# Substitutions in a nanobody against putative allophanate hydrolase subunit 1

The target is putative allophanate hydrolase subunit 1 from Escherichia coli.

Target sequence: MQRARCYLIGETAVVLELEPPVTLASQKRIWRLAQRLVDMPNVVEAIPGMNNITVIYVILSRWRWMP

Starting nanobody, numbered sequentially along the chain: QVQLVESGGALVQPGGSLRLSCAASGYFSRPLSVRWYRQAPGKEREWVAAILLPIGFPTYEDSVKGRFTISRDDARNTVYLQMNSLKPEDTAVYYCAADLKGFYLDSSDDDDYDHWGQGTQVTVSS

Co-folded model of the target and the binder:
């Protein structure tokens, strides 16, 4: 079971952060998630860390969920 | 303030398809993800799907994988849940919720929600 905490870095990166503790299982989960993320058409890079993934992407469409 | 409004629920036959909509109205801080839940009579609310909005990355509960597709419409500030191959077990009220700082990766017992509307009824019956 996992809900990741998310935050933006600038306009073209998002970090997905898993709750502690860092375990071998959680790191394997992060690696598998990074492989799925890098397969997205607008993702440039998915960089796994110890307990997070940094996803660098391009803005391919004008998605807007704010006034 | 922003309210999320679900629509598109209907009565359909088994094997049928529906598309649910989750639209924002009013002013809102930009959420990072949107998720769908459902609740059948006499059952606990269960997570169905989520989408990480900046990149459109979807996640699904196991029982709906391959049948349901969550997506976003960039021009209309709307998230969709396309439901194909519907079964009587999919009968429920469906709700959407915004998540300002989180994203569901898989099934969860945590029921962390911002705001719930009336939902939209989906009934799959002969």
């Amino acid at each position: 079971m996992q809900r990741a905490r998310c935050y933006l870095i600038g306009e073209t990166a998002v970090v997905l952060e898993l709750e502690p503790p860092v375990t071998l299982a959680s790191q394997k989960r992060i690696w598998r998630l990074a492989q799925r993320l890098v397969d997205m058409p607008n993702v440039v890079e998915a960089i796994p860390g110890m307990n997070n993934i940094t996803v660098i992407y391009v803005i391919l469409s004008r998605w807007r969920w704010m006034p | 303030q922003v309210q999320l409004v679900e629509s598109g629920g209907a009565l359909v036959q088994p094997g049928g398809s529906l598309r649910l909509s989750c639209a924002a109205s009013g002013y809102f801080s930009r959420p990072l993800s949107v998720r769908w839940y459902r609740q059948a009579p006499g059952k606990e609310r269960e997570w169905v799907a989520a989408i990480l909005l900046p990149i459109g990355f979807p996640t699904y509960e196991d029982s709906v994988k391959g049948r349901f597709t969550i997506s976003r419409d960039d021009a209309r500030n709307t998230v969709y849940l396309q439901m194909n191959s519907l079964k009587p077990e999919d009968t429920a009220v469906y709700y959407c919720a915004a998540d300002l700082k989180g994203f569901y990766l898989d099934s969860s017992d945590d029921d962390d929600y911002d705001h719930w509307g009336q939902g939209t009824q989906v009934t799959v019956s002969s």

All structures and binding effects reported here are computed, and none is measured.

(1) F57E is likely a major setback relative to the starting design. In CDR2 of the binder, F57 rests against target L33, R36, L37 and M40, whereas the glutamate variant cannot be placed on the target with confidence. The patch is mostly hydrophobic, so a carboxylate is presumably a poor replacement for the ring, even with an arginine nearby.

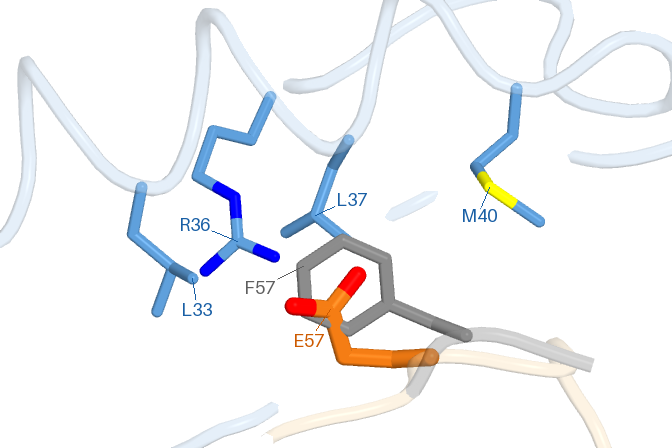
F57E laid onto the earlier design's pose, with the old side chain in gray, the new one in orange and target L33, R36, L37 and M40 in blue. Only one of the repeated predictions is pictured each time, with dashes for its possible hydrogen bonds; a bond that most other predictions lack is treated as absent in the text.

(2) F103T seems to hurt predicted binding severely. The backbone of F103, in CDR3, hydrogen-bonds to that of target A4, but threonine only grazes target C6. The binder also loses backbone hydrogen bonds from I55 and P58 to target N42 and R36, and the salt bridge from D99 to target R3. These scattered changes suggest that the phenylalanine helps set how the whole binder sits.

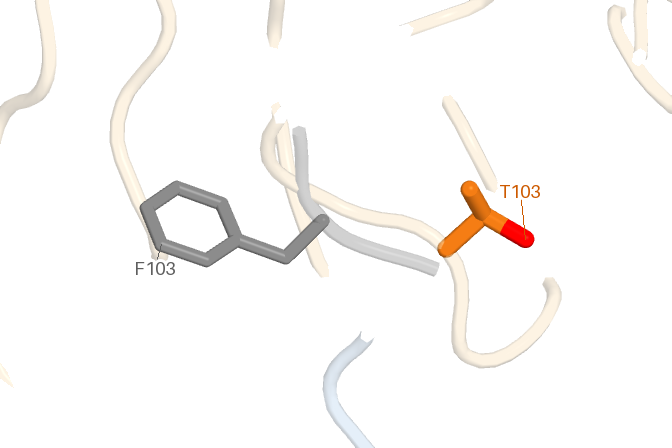
F103T, with the old binder laid onto the new pose and no target residue close enough to draw.

(3) I55M yields a binder predicted to grip the target less firmly than the current lead, still the starting design. Methionine keeps this CDR2 position against target V43 and Y57 and also reaches target V55. However, the backbone hydrogen bond to target N42 disappears, as does the binder's D99 salt bridge. Isoleucine's shape may position the backbone in a way that extra hydrophobic contact cannot make up for.

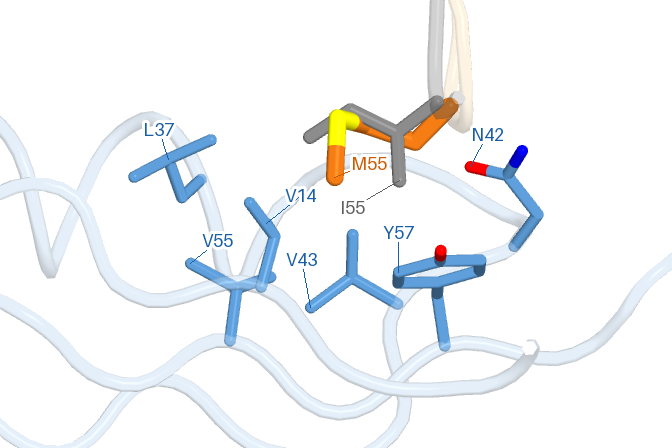
I55M among target V14, L37, N42, V43, V55 and Y57.

(4) With F103S included, the binder is expected to fall far short of the current lead. Position 103 switches its backbone partner from target A4 to C6, and binder K101 loses its own bond to C6. The I55 hydrogen bond and D99 salt bridge of the binder also go. CDR3 appears to slip along the target strand, and new contacts from binder L52 and Y104 do not compensate.

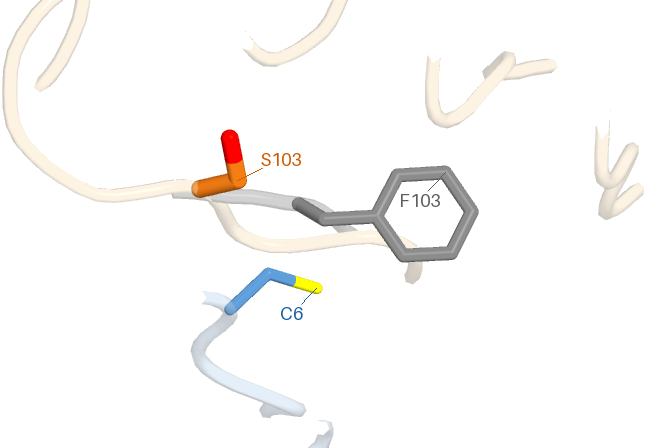
F103S near target C6, with the old binder laid onto the new pose.

(5) L53W is likely a large step backward. In CDR2, L53 lies against both W63 and W65 of the target, while tryptophan touches only W63. Binder L52 shifts from target L16 to C6 and V14, and binder I55 and P58 lose their backbone hydrogen bonds. The bulky indole probably displaces the loop from a site that leucine fits closely.

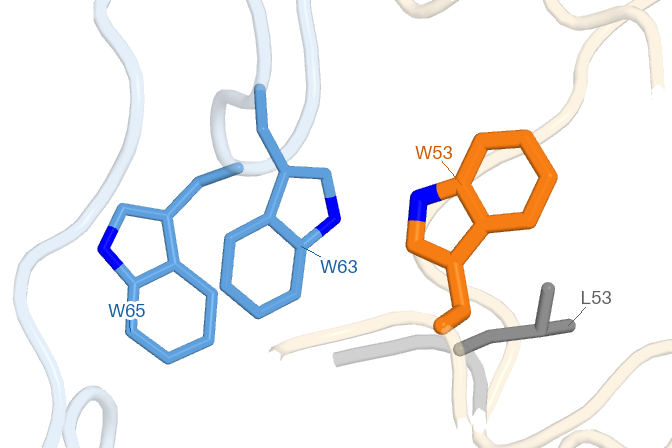
L53W beside target W63 and W65.

(6) S107P seems to weaken predicted binding. S107 in CDR3 only brushes target Q2, and proline makes no consistent contact. Binder P54 takes over from I55 in bonding to target N42, and binder F103 and Y104 gain packing, but the P58 hydrogen bond and D99 salt bridge are lost. Proline's restricted backbone may reshape the loop enough to affect distant contacts.

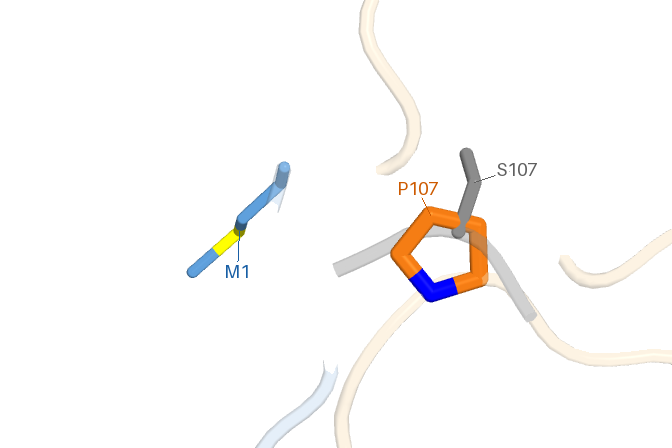
S107P near target M1, with the old binder laid onto the new pose.

(7) I55F gives a binder whose modelled grip is much weaker than that of the current lead. Isoleucine fits against target V43 and Y57 while its backbone bonds to target N42, but no reliable binding arrangement emerges with phenylalanine. As with methionine, hydrophobicity seems insufficient without a matching shape.

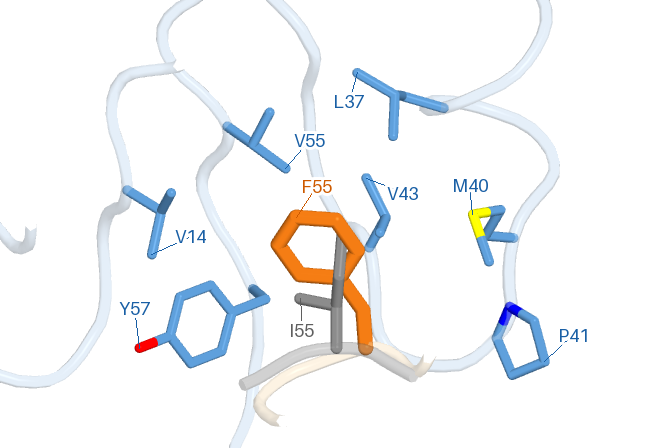
I55F among target V14, L37, M40, P41, V43, V55 and Y57.

(8) As long as F57R is included, the binder is predicted to underperform the current lead by a wide margin. The ring that covers target L33, R36, L37 and M40 is gone, and the variant's position on the target is uncertain. Both charges now fare badly here, which points to a need for nonpolar packing. Repulsion from target R36 may add to the cost.

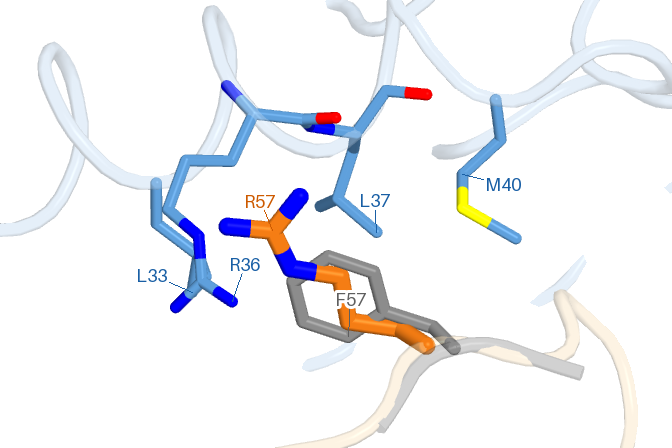
F57R laid onto the earlier design's pose, with target L33, R36, L37 and M40.

(9) F28T is likely an improvement. In CDR1, F28 makes only glancing contact with target W65, M66 and P67, and threonine just skims P67. Binder D74 also stops packing against target W63. The contacts do not explain the gain, although a small polar residue may suit a position where a large ring finds little to cover. F28T is carried forward in the current lead.

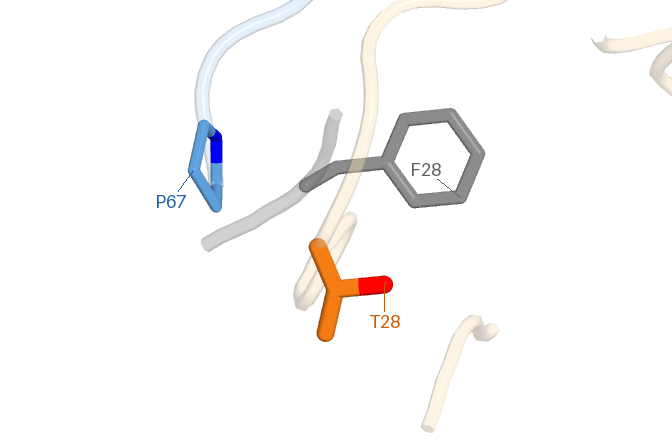
F28T beside target P67.

(10) F57L seems to do serious harm to predicted binding. Leucine still reaches target L37 and M40 but no longer touches L33 or R36. Among other shifts, binder I55 loses its bond to target N42 and binder D99 its salt bridge. Together with the charged variants, this suggests that the patch needs the breadth of the phenyl ring as well as its nonpolar character.

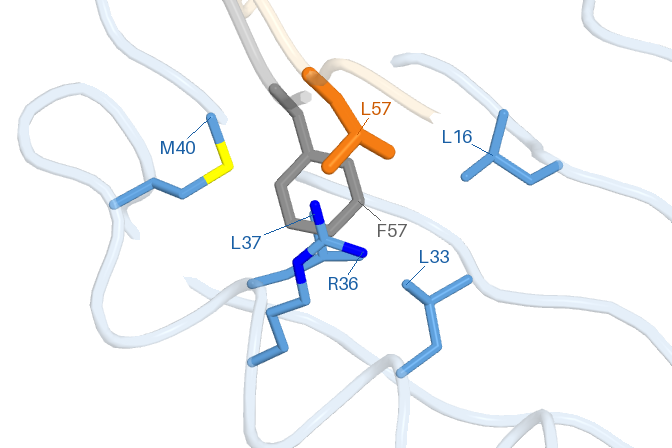
F57L with target L16, L33, R36, L37 and M40.

(11) F103Y yields a binder computed to hold the target far less firmly than the current lead. Only a hydroxyl is added, yet the backbone bond moves from target A4 to C6, and binder K101 loses its bond there, just as with serine. The binder's I55 hydrogen bond and D99 salt bridge again disappear. All three replacements carry a hydroxyl, so this position may need an entirely nonpolar ring to keep CDR3 in register.

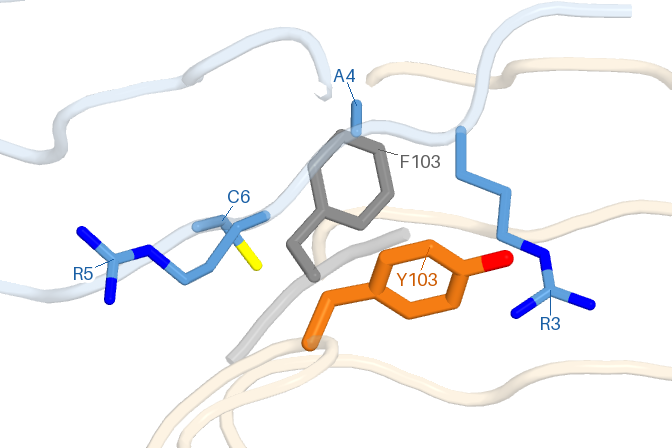
F103Y with target R3, A4, R5 and C6, the old binder laid onto the new pose.

(12) With S107F present, the binder is expected to trail the current lead badly. In that lead, the backbone of S107 hydrogen-bonds to target Q2, whereas the phenylalanine variant has no dependable bound structure. Taken with the proline result, this suggests that a small, flexible, polar residue suits this part of CDR3.

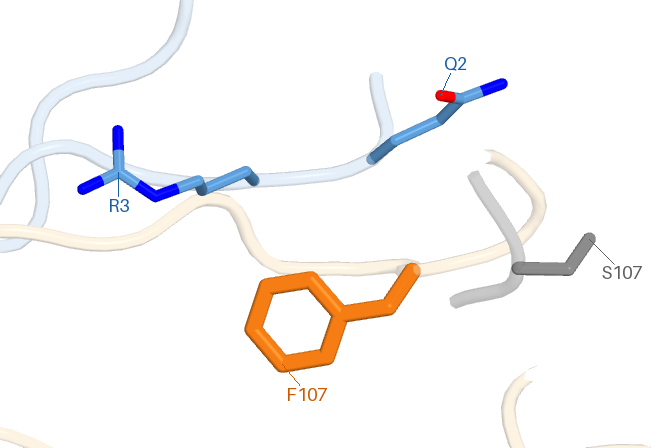
S107F laid onto the earlier design's pose, with target Q2 and R3.

(13) D106I is likely a severe setback. D106 in CDR3 lies against target Q2, while isoleucine contacts target M1 instead. The backbone bond between binder K101 and target C6 is lost, along with the binder's I55 hydrogen bond and D99 salt bridge. A branched hydrophobic side chain may draw the loop out of alignment with the target strand.

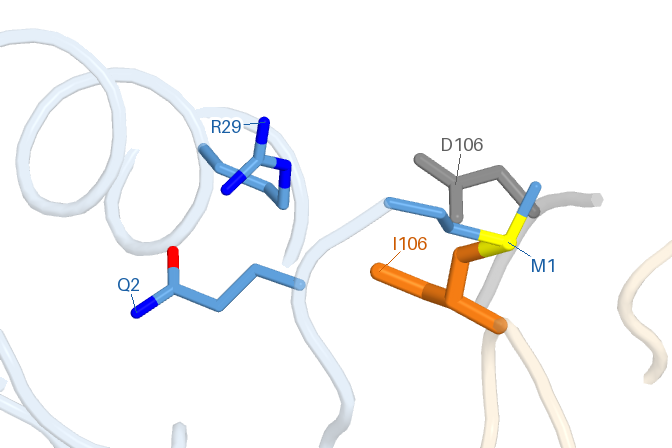
D106I with target M1, Q2 and R29.

(14) G102M seems to help predicted binding. Glycine, lacking a side chain, only skims target residues R3 to C6, whereas methionine lies against R3, A4 and R5. Binder L32 gains contact with target Y7, binder L53 with target W65, and binder N77 bonds to the backbone of target M66. The flexible side chain probably fills unused space between CDR3 and the strand. The binder's D99 salt bridge is lost here too, so it appears dispensable. G102M joins F28T in the current lead.

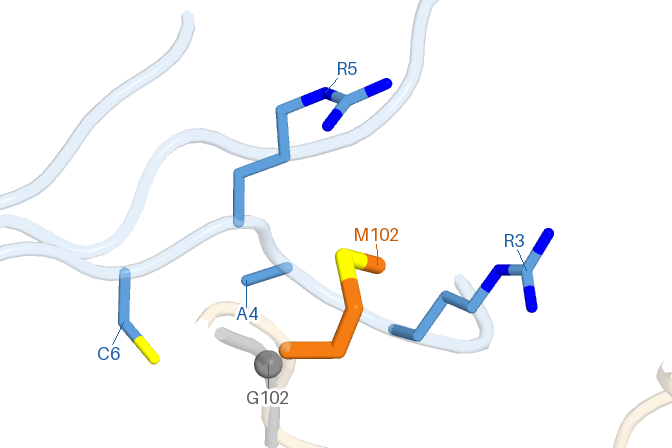
G102M alongside target R3, A4, R5 and C6.

(15) P54Y produces a binder predicted to grip far more weakly than the current lead. P54 in CDR2 nestles among target L8, Y57 and W63, and the tyrosine variant finds no convincing placement. Proline's compact ring probably both fits this hydrophobic site and holds the loop's turn, roles that a large aromatic side chain would struggle to fill.

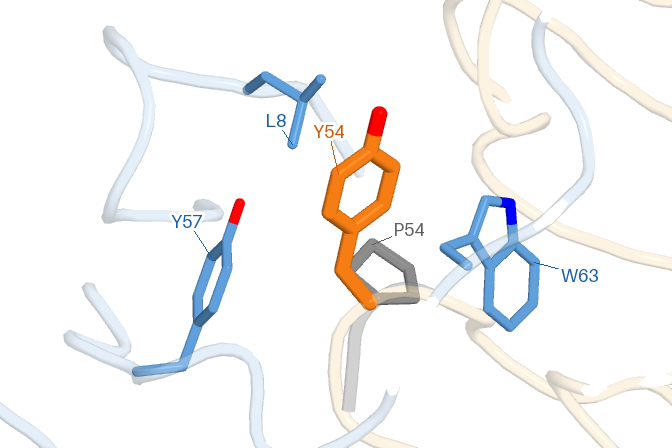
P54Y with target L8, Y57 and W63.

(16) With K101E included, the binder is expected to track the current lead closely. Lysine and glutamate make the same hydrogen bond from the CDR3 backbone to the backbone of target C6. Reversing the charge probably matters little because the side chain takes no part in that bond. The substitution is not carried forward.

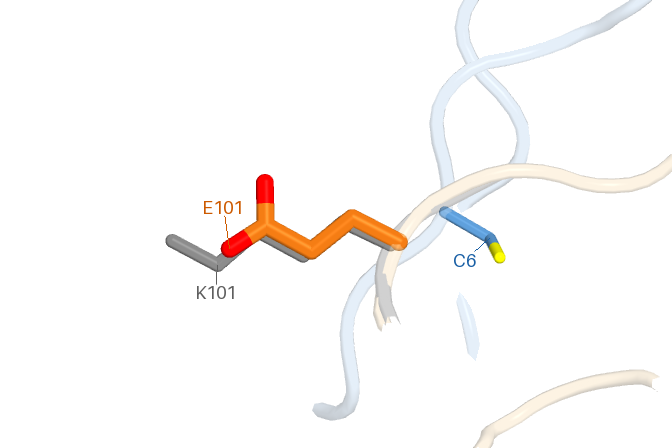
K101E beside target C6.

(17) R30I is likely a substantial setback. In CDR1, R30 lies against target W63, while isoleucine contacts target W65 instead. Binder Y27, L32 and V79 lose their respective contacts with target P67, Y7 and W65. Arginine's long cationic side chain is well suited to a tryptophan ring, and the shorter, branched replacement may disturb the packing around W65.

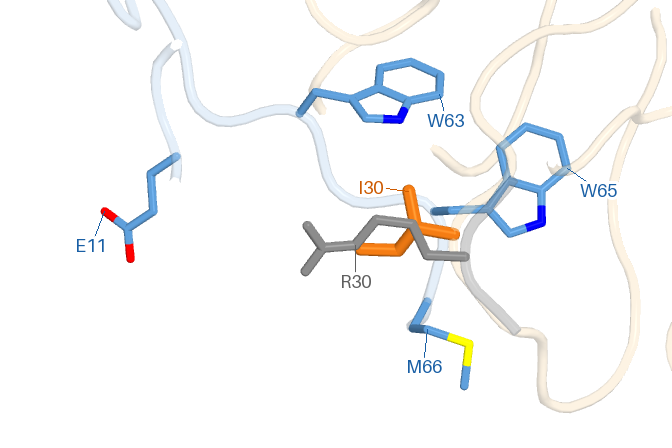
R30I with target E11, W63, W65 and M66.

(18) I55T seems to hurt modelled binding. Threonine preserves contact with target V43 and Y57 but loses both the packing against target N42 and the backbone hydrogen bond to it. It is branched like isoleucine, though smaller and more polar. With methionine and phenylalanine also disfavored, the site appears to select isoleucine's combination of size, shape and hydrophobicity.

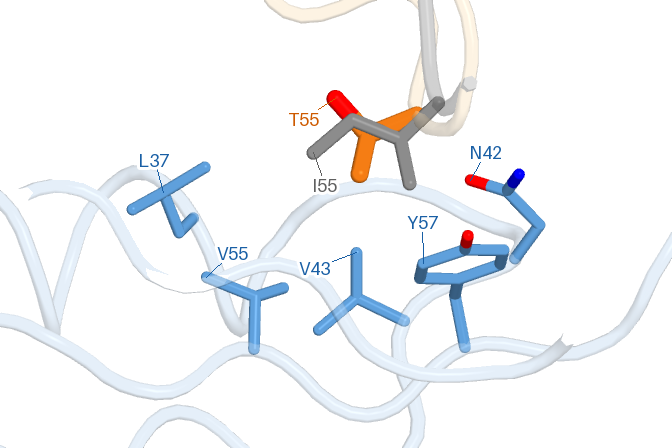
I55T among target L37, N42, V43, V55 and Y57.

(19) L53W, now made alongside F28T and G102M, yields a binder predicted to hold the target much less firmly than the current lead. Leucine again spans target W63 and W65, and this time the tryptophan variant cannot be reliably positioned at all. The retained substitutions apparently create no room for a larger side chain here.

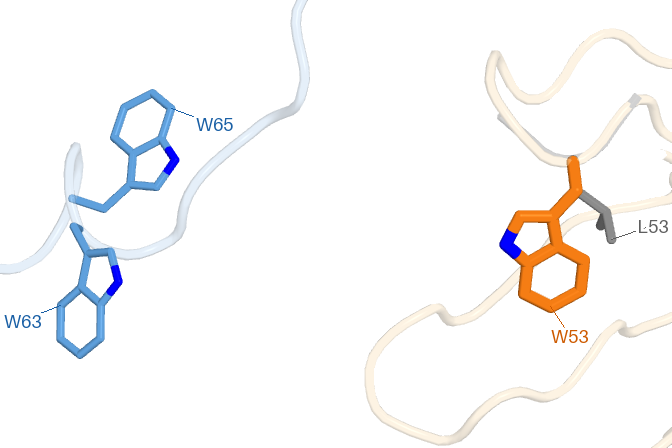
L53W with target W63 and W65.

The best design overall carries F28T and G102M. It is predicted to bind better than the starting nanobody, with moderate confidence in the modelled interface.

Final sequence: QVQLVESGGALVQPGGSLRLSCAASGYTSRPLSVRWYRQAPGKEREWVAAILLPIGFPTYEDSVKGRFTISRDDARNTVYLQMNSLKPEDTAVYYCAADLKMFYLDSSDDDDYDHWGQGTQVTVSS

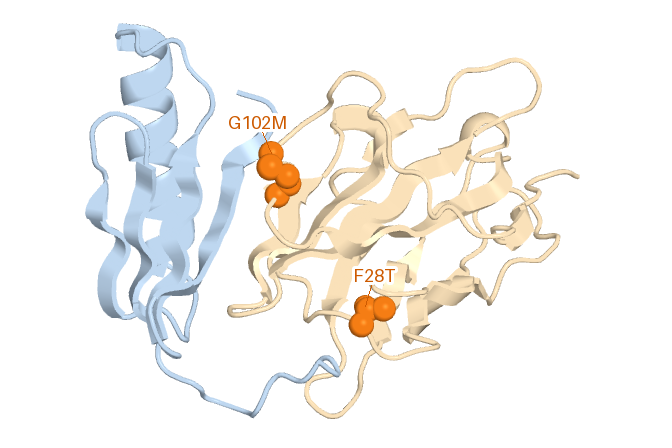
The whole final complex, with the target in pale blue, the binder in pale orange and the side chains introduced by F28T and G102M as orange spheres.

For this target, the predictions favor a CDR3 that pairs backbone to backbone with the N-terminal stretch: binder K101 with target C6, F103 with A4, and L105 and D106 with Q2. Position 101 accepts either charge, whereas position 103 favors phenylalanine, so a backbone contact does not guarantee that a side chain is free to change. Methionine at 102 adds packing along the strand, and the small polar D106 and S107 are preferred to the hydrophobic or rigid alternatives tried.

In CDR2, the predictions favor closely fitted nonpolar side chains: binder F57 across target L33, R36, L37 and M40, binder I55 against target N42, V43 and Y57, and the compact P54 and L53 beside target W63. Target W63 also contacts binder R30, which is best left as arginine, while target W65 is surrounded by CDR1, L53 and framework residues. At the peripheral binder position 28, threonine is preferred to phenylalanine.

The predictions argue against charge or a smaller side chain at binder position 57, larger aromatic rings at 53 to 55, and hydroxyl-bearing residues at 103. They favor preserving these positions and seeking gains where the binder only lightly touches the target, provided the CDR3 backbone pairing stays in place.